The target is a cupredoxin domain-containing protein.

Target sequence: MLLRASAAAVAAVTVAGCGGVATAKTAPAPHGEVVQVVLADFSITPARAVSKTGAFTFAIDNRGRSPHNLTVEDQSGKLVVHTADLKPGQSTAVSVRLPAGSYSTFCSLPGHASLGMKGTLAVGDSGP

Starting binder sequence: QDFMRYFAPFRSKIDFLIVQDGRVYVYLRDERAARELARRYGALLLPPERILGVRYYVVEFPEDIAQ

Predicted structure:
């Protein structure tokens, strides 16, 4: 958008940009399938989650009586997803695009992974 | 990778983060908190995004800040 339009928000979100300083830059907005994840005391279900597509949405529900989160790392241990701690009964959703491969899933709260809150995610190379 | 600890003043306002395409995207439901996070760290506030009907404000950081 115009530099002269200084009444606009500090972010130049009103301008569709080409290259570089992307005023139309948006966060990744993947849509793909919905992967259901249930957090409980002390489990992550399914223990072996699958998405056939690289773009997908986690639908995460804490059915436990303790706070829990979903944390996802790639095989090198690099963080790719980290939710806030969900309160008992709280749900959230995370849309993401990941390279095909295998990932570790766990709750990062102290002790929860060793009590059973760990699993895997397989991401396929199908479709968008 | 204690990116959530790095943002400790905003921890109660951040809903989640993802690391994607060489960047970190932090999602918040509170617009004021998102603007302040972006301002405080010199990061880019992106247009909001809806995920399953919920509006999130998104702040983008370089991936190396999560290291």
């Amino acid at each position: 958008m115009l530099l002269r339009a200084s009444a606009a928000a500090v972010a130049a979100v009103t301008v569709a940009g080409c290259g570089g300083v992307a005023t139309a830059k948006t966060a990744p907005a993947p849509h793909g399938e919905v992967v259901q994840v249930v957090l409980a005391d002390f489990s992550i279900t399914p223990a072996r989650a699958v998405s056939k597509t690289g773009a997908f949405t986690f639908a995460i529900d804490n059915r436990g009586r303790s706070p829990h989160n979903l944390t996802v790392e790639d095989q090198s241990g690099k963080l790719v997803v980290h939710t806030a701690d969900l309160k008992p009964g709280q749900s959230t959703a995370v849309s993401v695009r990941l390279p095909a491969g295998s990932y570790s899933t766990f709750c990062s709260l102290p002790g929860h992974a060793s009590l059973g809150m760990k699993g895997t995610l397989a991401v396929g190379d199908s479709g968008p | 990778q204690d990116f959530m600890r790095y943002f400790a003043p905003f921890r109660s306002k951040i809903d989640f983060l993802i690391v994607q395409d060489g960047r970190v995207y932090v999602y918040l439901r509170d617009e004021r908190a998102a603007r302040e996070l972006a301002r405080r760290y010199g990061a880019l506030l992106l247009p909001p995004e809806r995920i399953l009907g919920v509006r999130y404000y998104v702040v983008e950081f370089p991936e190396d800040i999560a290291q």

All structures and binding outcomes here are computed predictions, untested by experiment.

## Step 1: D21Q and E63S

Under D21Q and E63S, the binder's predicted affinity moves sharply downward. In the starting design, these loop residues form salt bridges, D21 with target R97 and E63 with target K78. Neither neutral replacement holds a contact, and the binder shifts. Lost charge pairing is the likely cause, though the cost cannot be divided between the swaps. The starting design remains the running best.

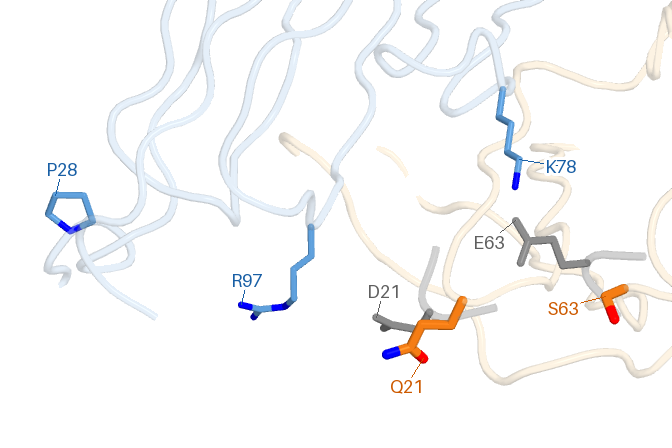
D21Q and E63S are shown with target P28, K78 and R97, with old side chains gray, new ones orange and target residues blue. Each close-up shows one of several predicted models, with close polar atoms joined by dashes; some don't hold up in repeat predictions, and the text doesn't count them.

## Step 2: I18Y

The likely effect of I18Y is that binding gets much weaker. I18 lies in the binder's first strand, which pairs backbone to backbone with the target, and its side chain rests against target V96. With tyrosine, the binder cannot be placed reliably. A large ring with a polar tip may fit poorly where a compact hydrocarbon sat. I18 stays.

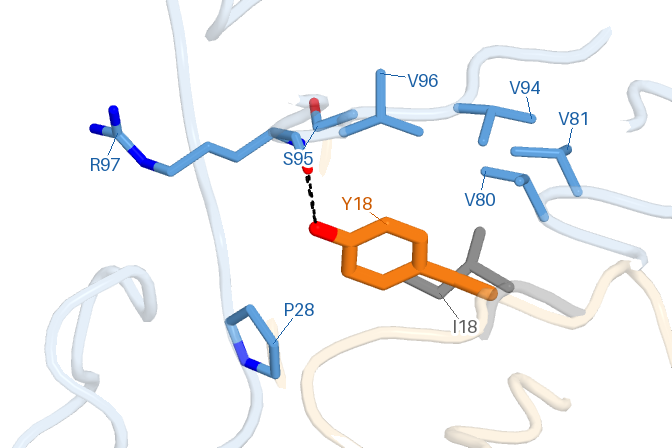
I18Y is shown with target residues including V81, V94 and V96.

## Step 3: V19Q and I51A

For V19Q with I51A, the call on predicted binding is strongly unfavorable. In the first strand, Q19 keeps valine's backbone hydrogen bond to target V80, trades packing against target L79 for K78, and hydrogen-bonds to the L79 backbone. In the third strand, alanine gives up isoleucine's contact with target A93 and S95. Binder Y56 also loses its hydrogen bond to target T92. Reduced hydrophobic packing plausibly outweighs the new polar contact, and both swaps are dropped.

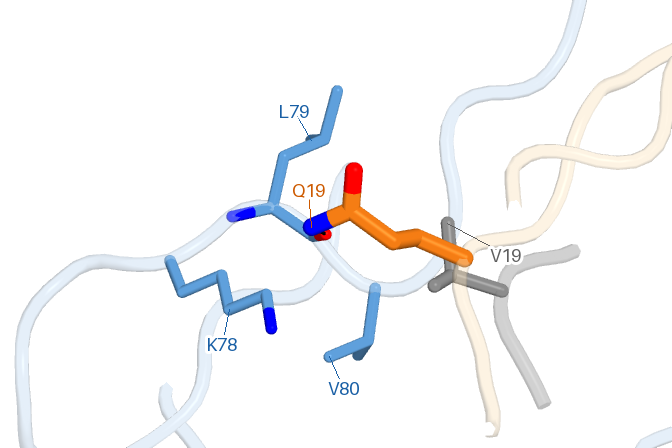
V19Q is shown with target K78, L79 and V80.

## Step 4: F16Q and I18F

Under F16Q and I18F, both in the first strand, modelled affinity falls steeply. Q16 still meets target T83 and V94 and adds a hydrogen bond to the target A93 backbone. F18 reaches target P28 and V81 as well as V96. Binder R29 gains a hydrogen bond to the target S91 backbone, while binder Q20 loses its bond to target R97. Taken with step 2, this suggests that rings crowd position 18, although F16Q may share the blame. Neither is kept.

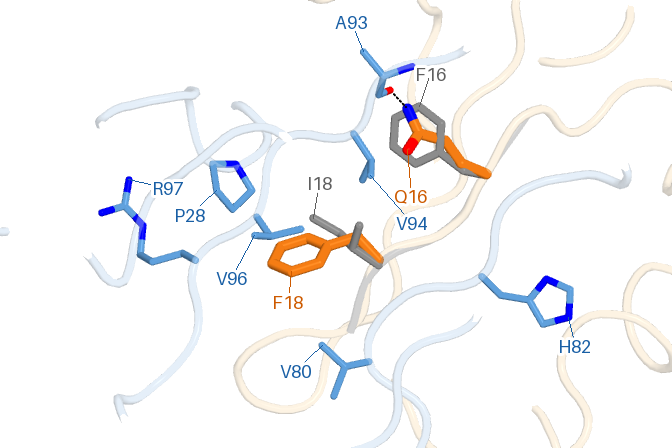
F16Q and I18F are shown with target residues including P28, A93, V94 and V96.

## Step 5: L45A

The likely effect of L45A is that binding gets neither stronger nor weaker. This third-strand position makes no lasting contact with the target as leucine or alanine, which may be why trimming it matters little. The starting design is still the running best.

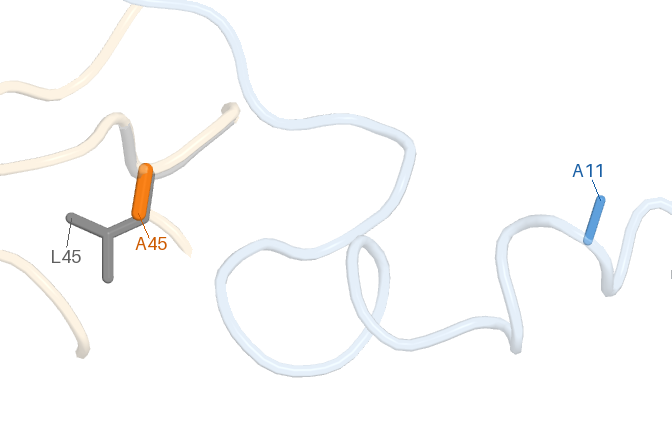
L45A is shown with target A11.

## Step 6: V59A

V59A is evaluated for its effect on binding, and the computed call is favorable. Neither side chain at this fourth-strand position engages the target, but the binder settles differently. Binder R11 gains a salt bridge to target D85, and I18 reaches target V94, while V19 and Q20 stop packing against target V80 and R97, respectively. The benefit appears indirect. V59A enters the running best.

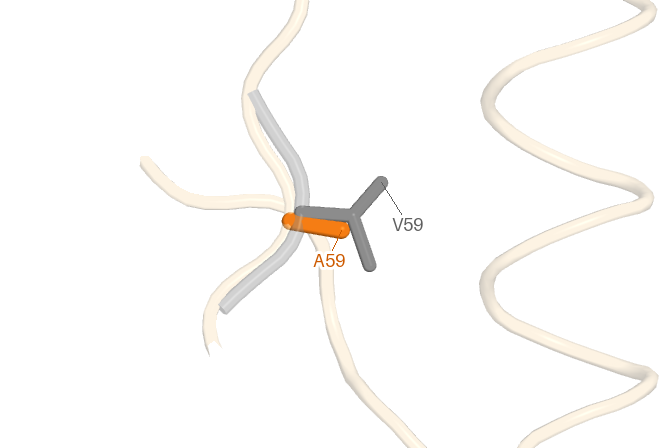
V59A is shown with the old binder laid onto the new pose and no target residue close enough to draw.

## Step 7: R11Y and E63D

Under R11Y and E63D, expected affinity moves downward. Both loop positions lose their salt bridges, R11 to target D85 and E63 to target K78, and binder I18 leaves target V94 as the pose changes. Tyrosine has no positive charge, and aspartate, though still acidic, may be too short to reach the lysine. Either could account for the decline, and both are set aside.

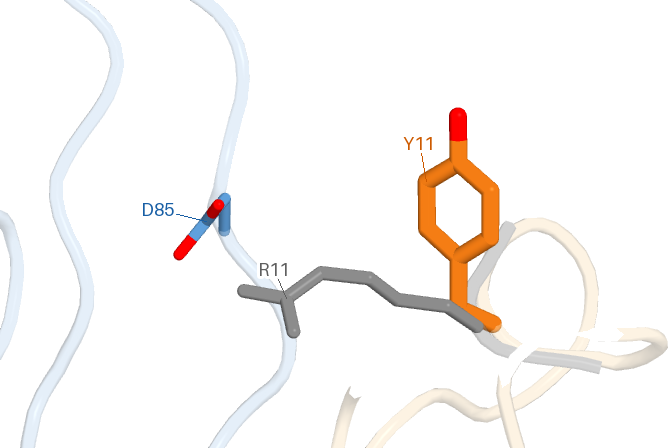
R11Y is shown with target D85.

## Step 8: F3Y and Y25H

The likely effect of F3Y with Y25H is that binding gets stronger. In the first helix, Y3 lies against target L79 just as phenylalanine does. In the second strand, Y25 touches target A27 in the starting design but has no stable partner in the running best, and H25 has none either. The binder moves, yet the contacts do not explain the gain or assign it to one swap. Both are carried forward with V59A.

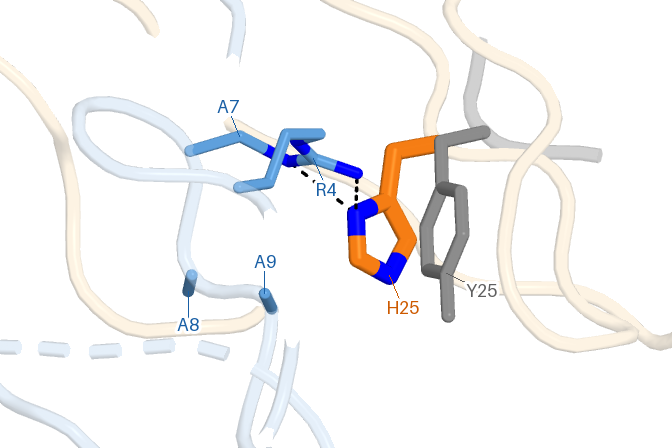
Y25H is shown with target R4, A7, A8 and A9.

## Step 9: L17F and Y56G

For L17F with Y56G, the binding prediction is strongly unfavorable. Like leucine, F17 in the first strand makes a backbone hydrogen bond with target H82 and packs against it, but the pose changes and binder M4 loses H82. Glycine removes Y56's glancing contact with target T92 and A93. The new ring may displace M4, or glycine may loosen the fourth strand. The running best is unchanged.

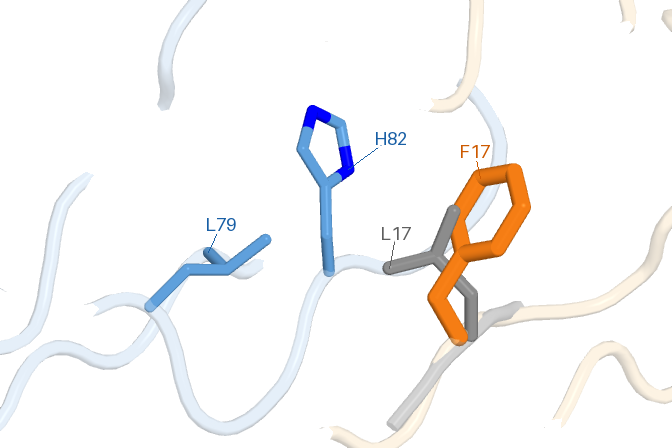
L17F is shown with target L79 and H82.

## Step 10: L17M and E60L

Under L17M and E60L, predicted affinity drops a long way. The binder shifts, and M17 retains the backbone bond to target H82 without leucine's side-chain packing. In the fourth strand, E60 has already lost its starting salt bridge to target K25, and L60 finds no partner. Flexible methionine may sit less well against the histidine, though E60L could also contribute. Neither swap is retained.

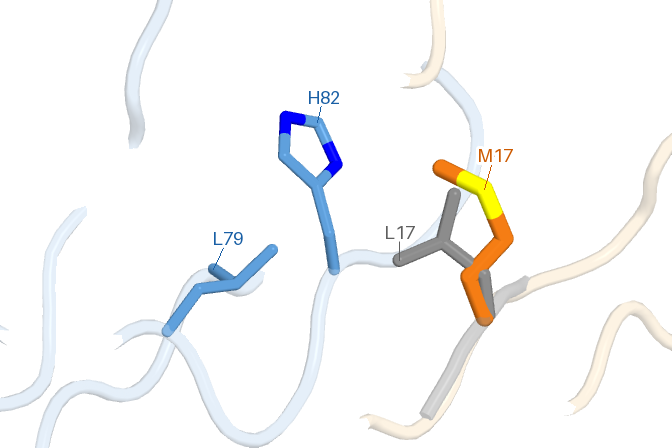
L17M is shown with target L79 and H82.

## Step 11: H25A

The likely effect of H25A is that binding gets much weaker. Neither residue holds a target contact, so the contacts offer no explanation. The binder does move, which suggests that a larger side chain here helps shape its sheet or set its orientation. H25 stays.

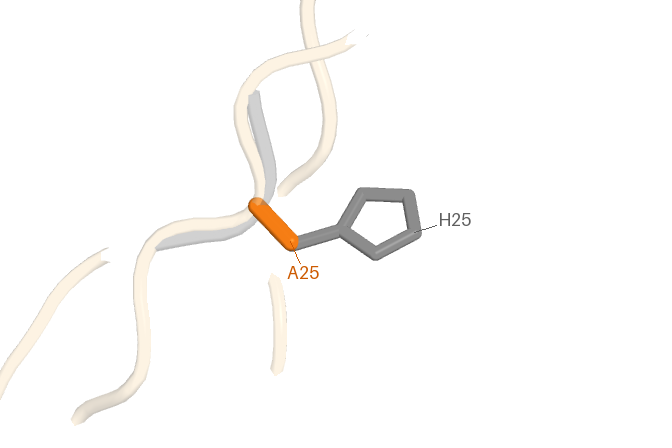
H25A is shown with the old binder laid onto the new pose and no target residue within drawing range.

## Step 12: L45G and P47R

L45G and P47R are evaluated together, and the call on modelled binding is favorable. These third-strand positions have no persistent target contact before or after. As the binder repositions, Q20 regains its packing against target R97 and I18 loses target V94. Adding glycine and removing proline both free the backbone, which might let the sheet settle better, but neither swap is tested alone. Both join the running best.

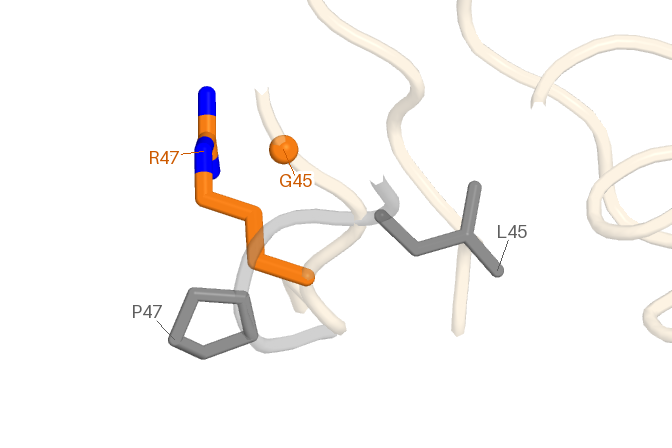
L45G and P47R are shown with the old binder laid onto the new pose and no target residue near enough to draw.

## Step 13: F16I

Under F16I, predicted affinity hardly moves. Phenylalanine spans target T83 and V94, whereas isoleucine meets only V94. In the adjusted pose, binder I18 picks up target V94 and binder I51 loses target S95. These changes seem to balance, suggesting that a hydrophobic residue can serve at position 16 without being aromatic. The running best keeps F16.

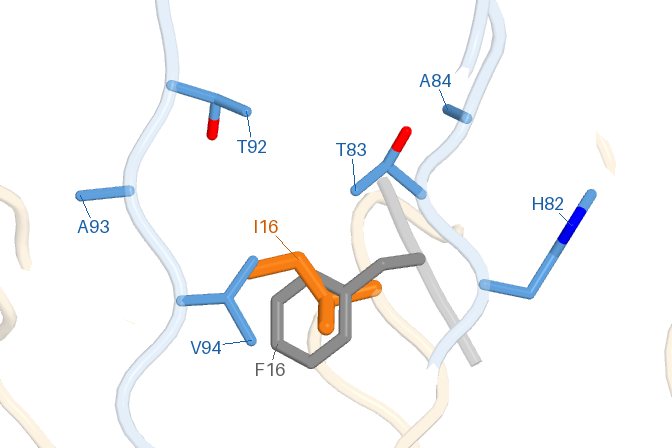
F16I is shown with target residues including T83, A93 and V94.

## Step 14: L17P and R50E

The likely effect of L17P with R50E is that binding gets far weaker. No dependable bound arrangement emerges. L17 pairs with the backbone of target H82, while R50 in the third strand has no regular target partner. Proline lacks an amide hydrogen and distorts strands, making it the likelier culprit, although the charge reversal cannot be cleared. Both are discarded.

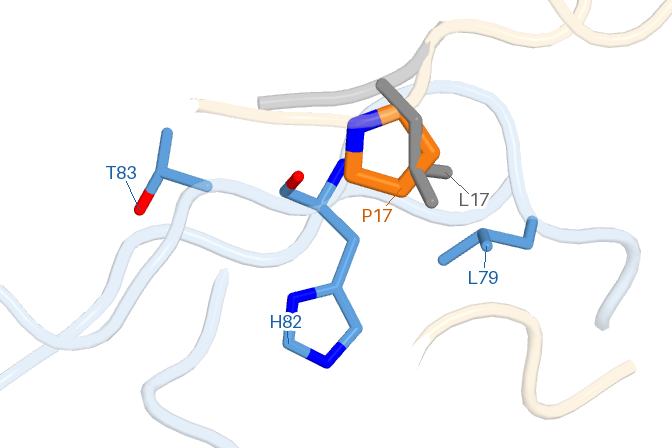
L17P is shown with target L79, H82 and T83, with the variant laid onto the earlier design's pose.

## Step 15: L17I and E49D

For L17I with E49D, the computed call on binding is unfavorable. I17 preserves the backbone bond to target H82 but no longer packs against it, perhaps because isoleucine branches closer to the backbone than leucine. In the third strand, D49 loses glutamate's faint contact with target H31. The pose changes and binder E63 gains packing against target K78, apparently without making up the difference. Neither swap goes forward.

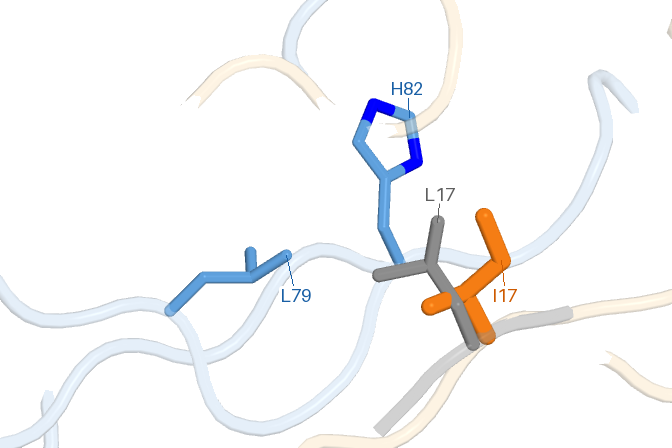
L17I is shown with target L79 and H82.

## Step 16: L17Q

Under L17Q alone, modelled affinity moves downward. Glutamine keeps both the backbone bond and the packing with target H82, but the binder shifts. Binder Q1 gains contacts with target K78 and L79, while V19 and Q20 lose their packing against target L79 and R97, respectively. Merely touching H82 thus seems insufficient, and leucine's shape and nonpolar character may help seat the whole strand. L17 stays.

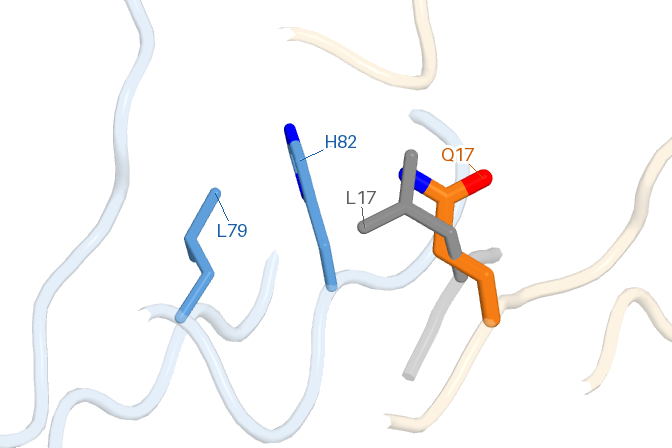
L17Q is shown with target L79 and H82.

## Step 17: I51V

The likely effect of I51V is that binding stays about the same. Valine, shorter by a carbon, lets go of target S95 but holds target A93. Alanine in step 3 loses both, so reaching A93 may be what matters, though V19Q clouds that comparison. The running best keeps I51.

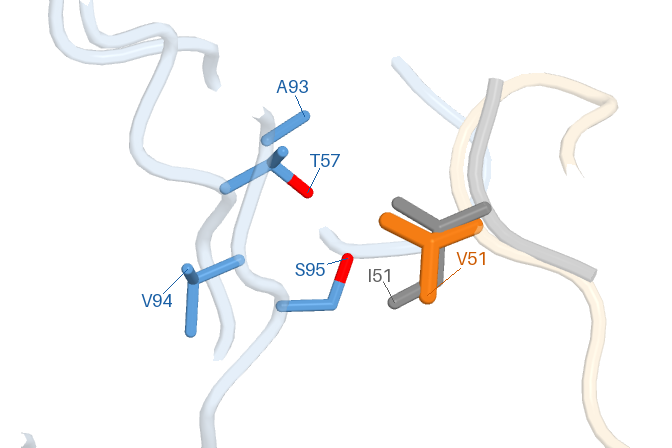
I51V is shown with target T57, A93, V94 and S95.

## Step 18: A59V

A59V is evaluated for its effect on binding, and the predicted call is neutral. It reverses step 6, and again neither residue engages the target. Alanine's earlier advantage seems to depend on the surrounding sequence, which has since changed at positions 3, 25, 45 and 47. A59 is retained.

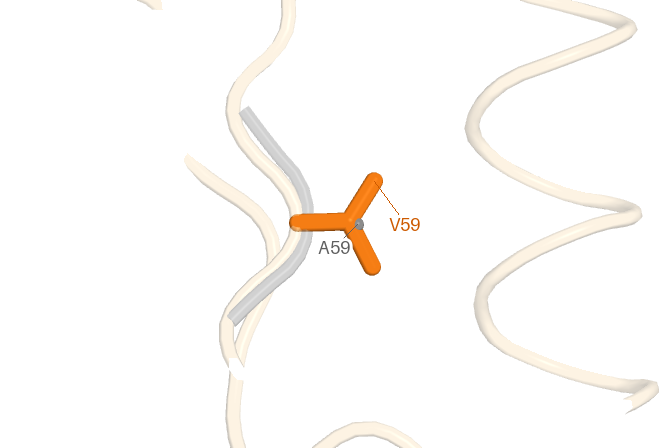
A59V is shown with no target residue close enough to draw.

## The overall best and what the predictions favor

The overall best is the design from step 12, carrying F3Y, Y25H, L45G, P47R and V59A. Its predicted binding is far better than that of the starting design, and its interface is modelled with confidence.

Final binder sequence: QDYMRYFAPFRSKIDFLIVQDGRVHVYLRDERAARELARRYGALGLRPERILGVRYYVAEFPEDIAQ

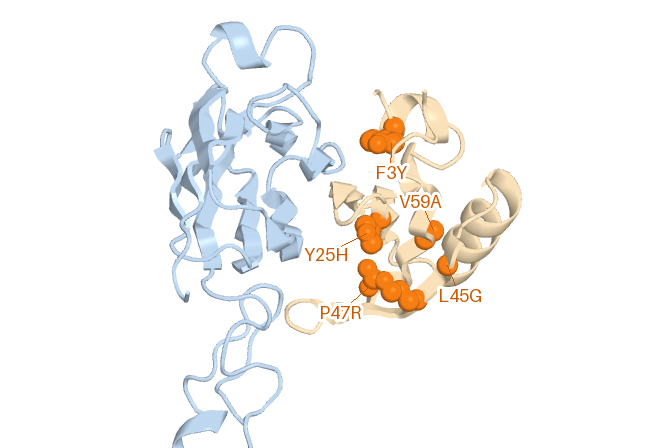
The whole final complex is shown with the target pale blue, the binder pale orange and the side chains that differ from the start as orange spheres.

The predictions favor a binder strand that pairs with the target's backbone, with binder D15, L17 and V19 hydrogen-bonded to target A84, H82 and V80, respectively. Leucine is preferred at position 17, where every replacement fares worse, though only glutamine is tested alone. Position 16 accepts phenylalanine or isoleucine against target V94. Compact hydrophobic residues suit the neighboring sites: I18 against target V96, V19 against target L79, and isoleucine or valine at position 51 against target A93. Binder Y3, M4 and L52 extend the packing to target L79, H82 and A93, respectively.

Around this core, the favored designs pair complementary charges: binder R11 with target D85, binder D21 with target R97, and binder E63 with target K78. Binder Q20 also holds target R97 through packing and a hydrogen bond to its backbone.

The predictions argue against proline in the pairing strand, aromatic rings at position 18, and neutralizing or shortening the charged loop residues, although much of that evidence comes from paired swaps. They also favor keeping histidine over alanine at position 25, despite its lack of a target partner. The gains come mostly with swaps outside the contact surface and always with a change of pose, so the predictions favor preserving the core while varying the scaffold behind it, rechecking each swap as the sequence changes.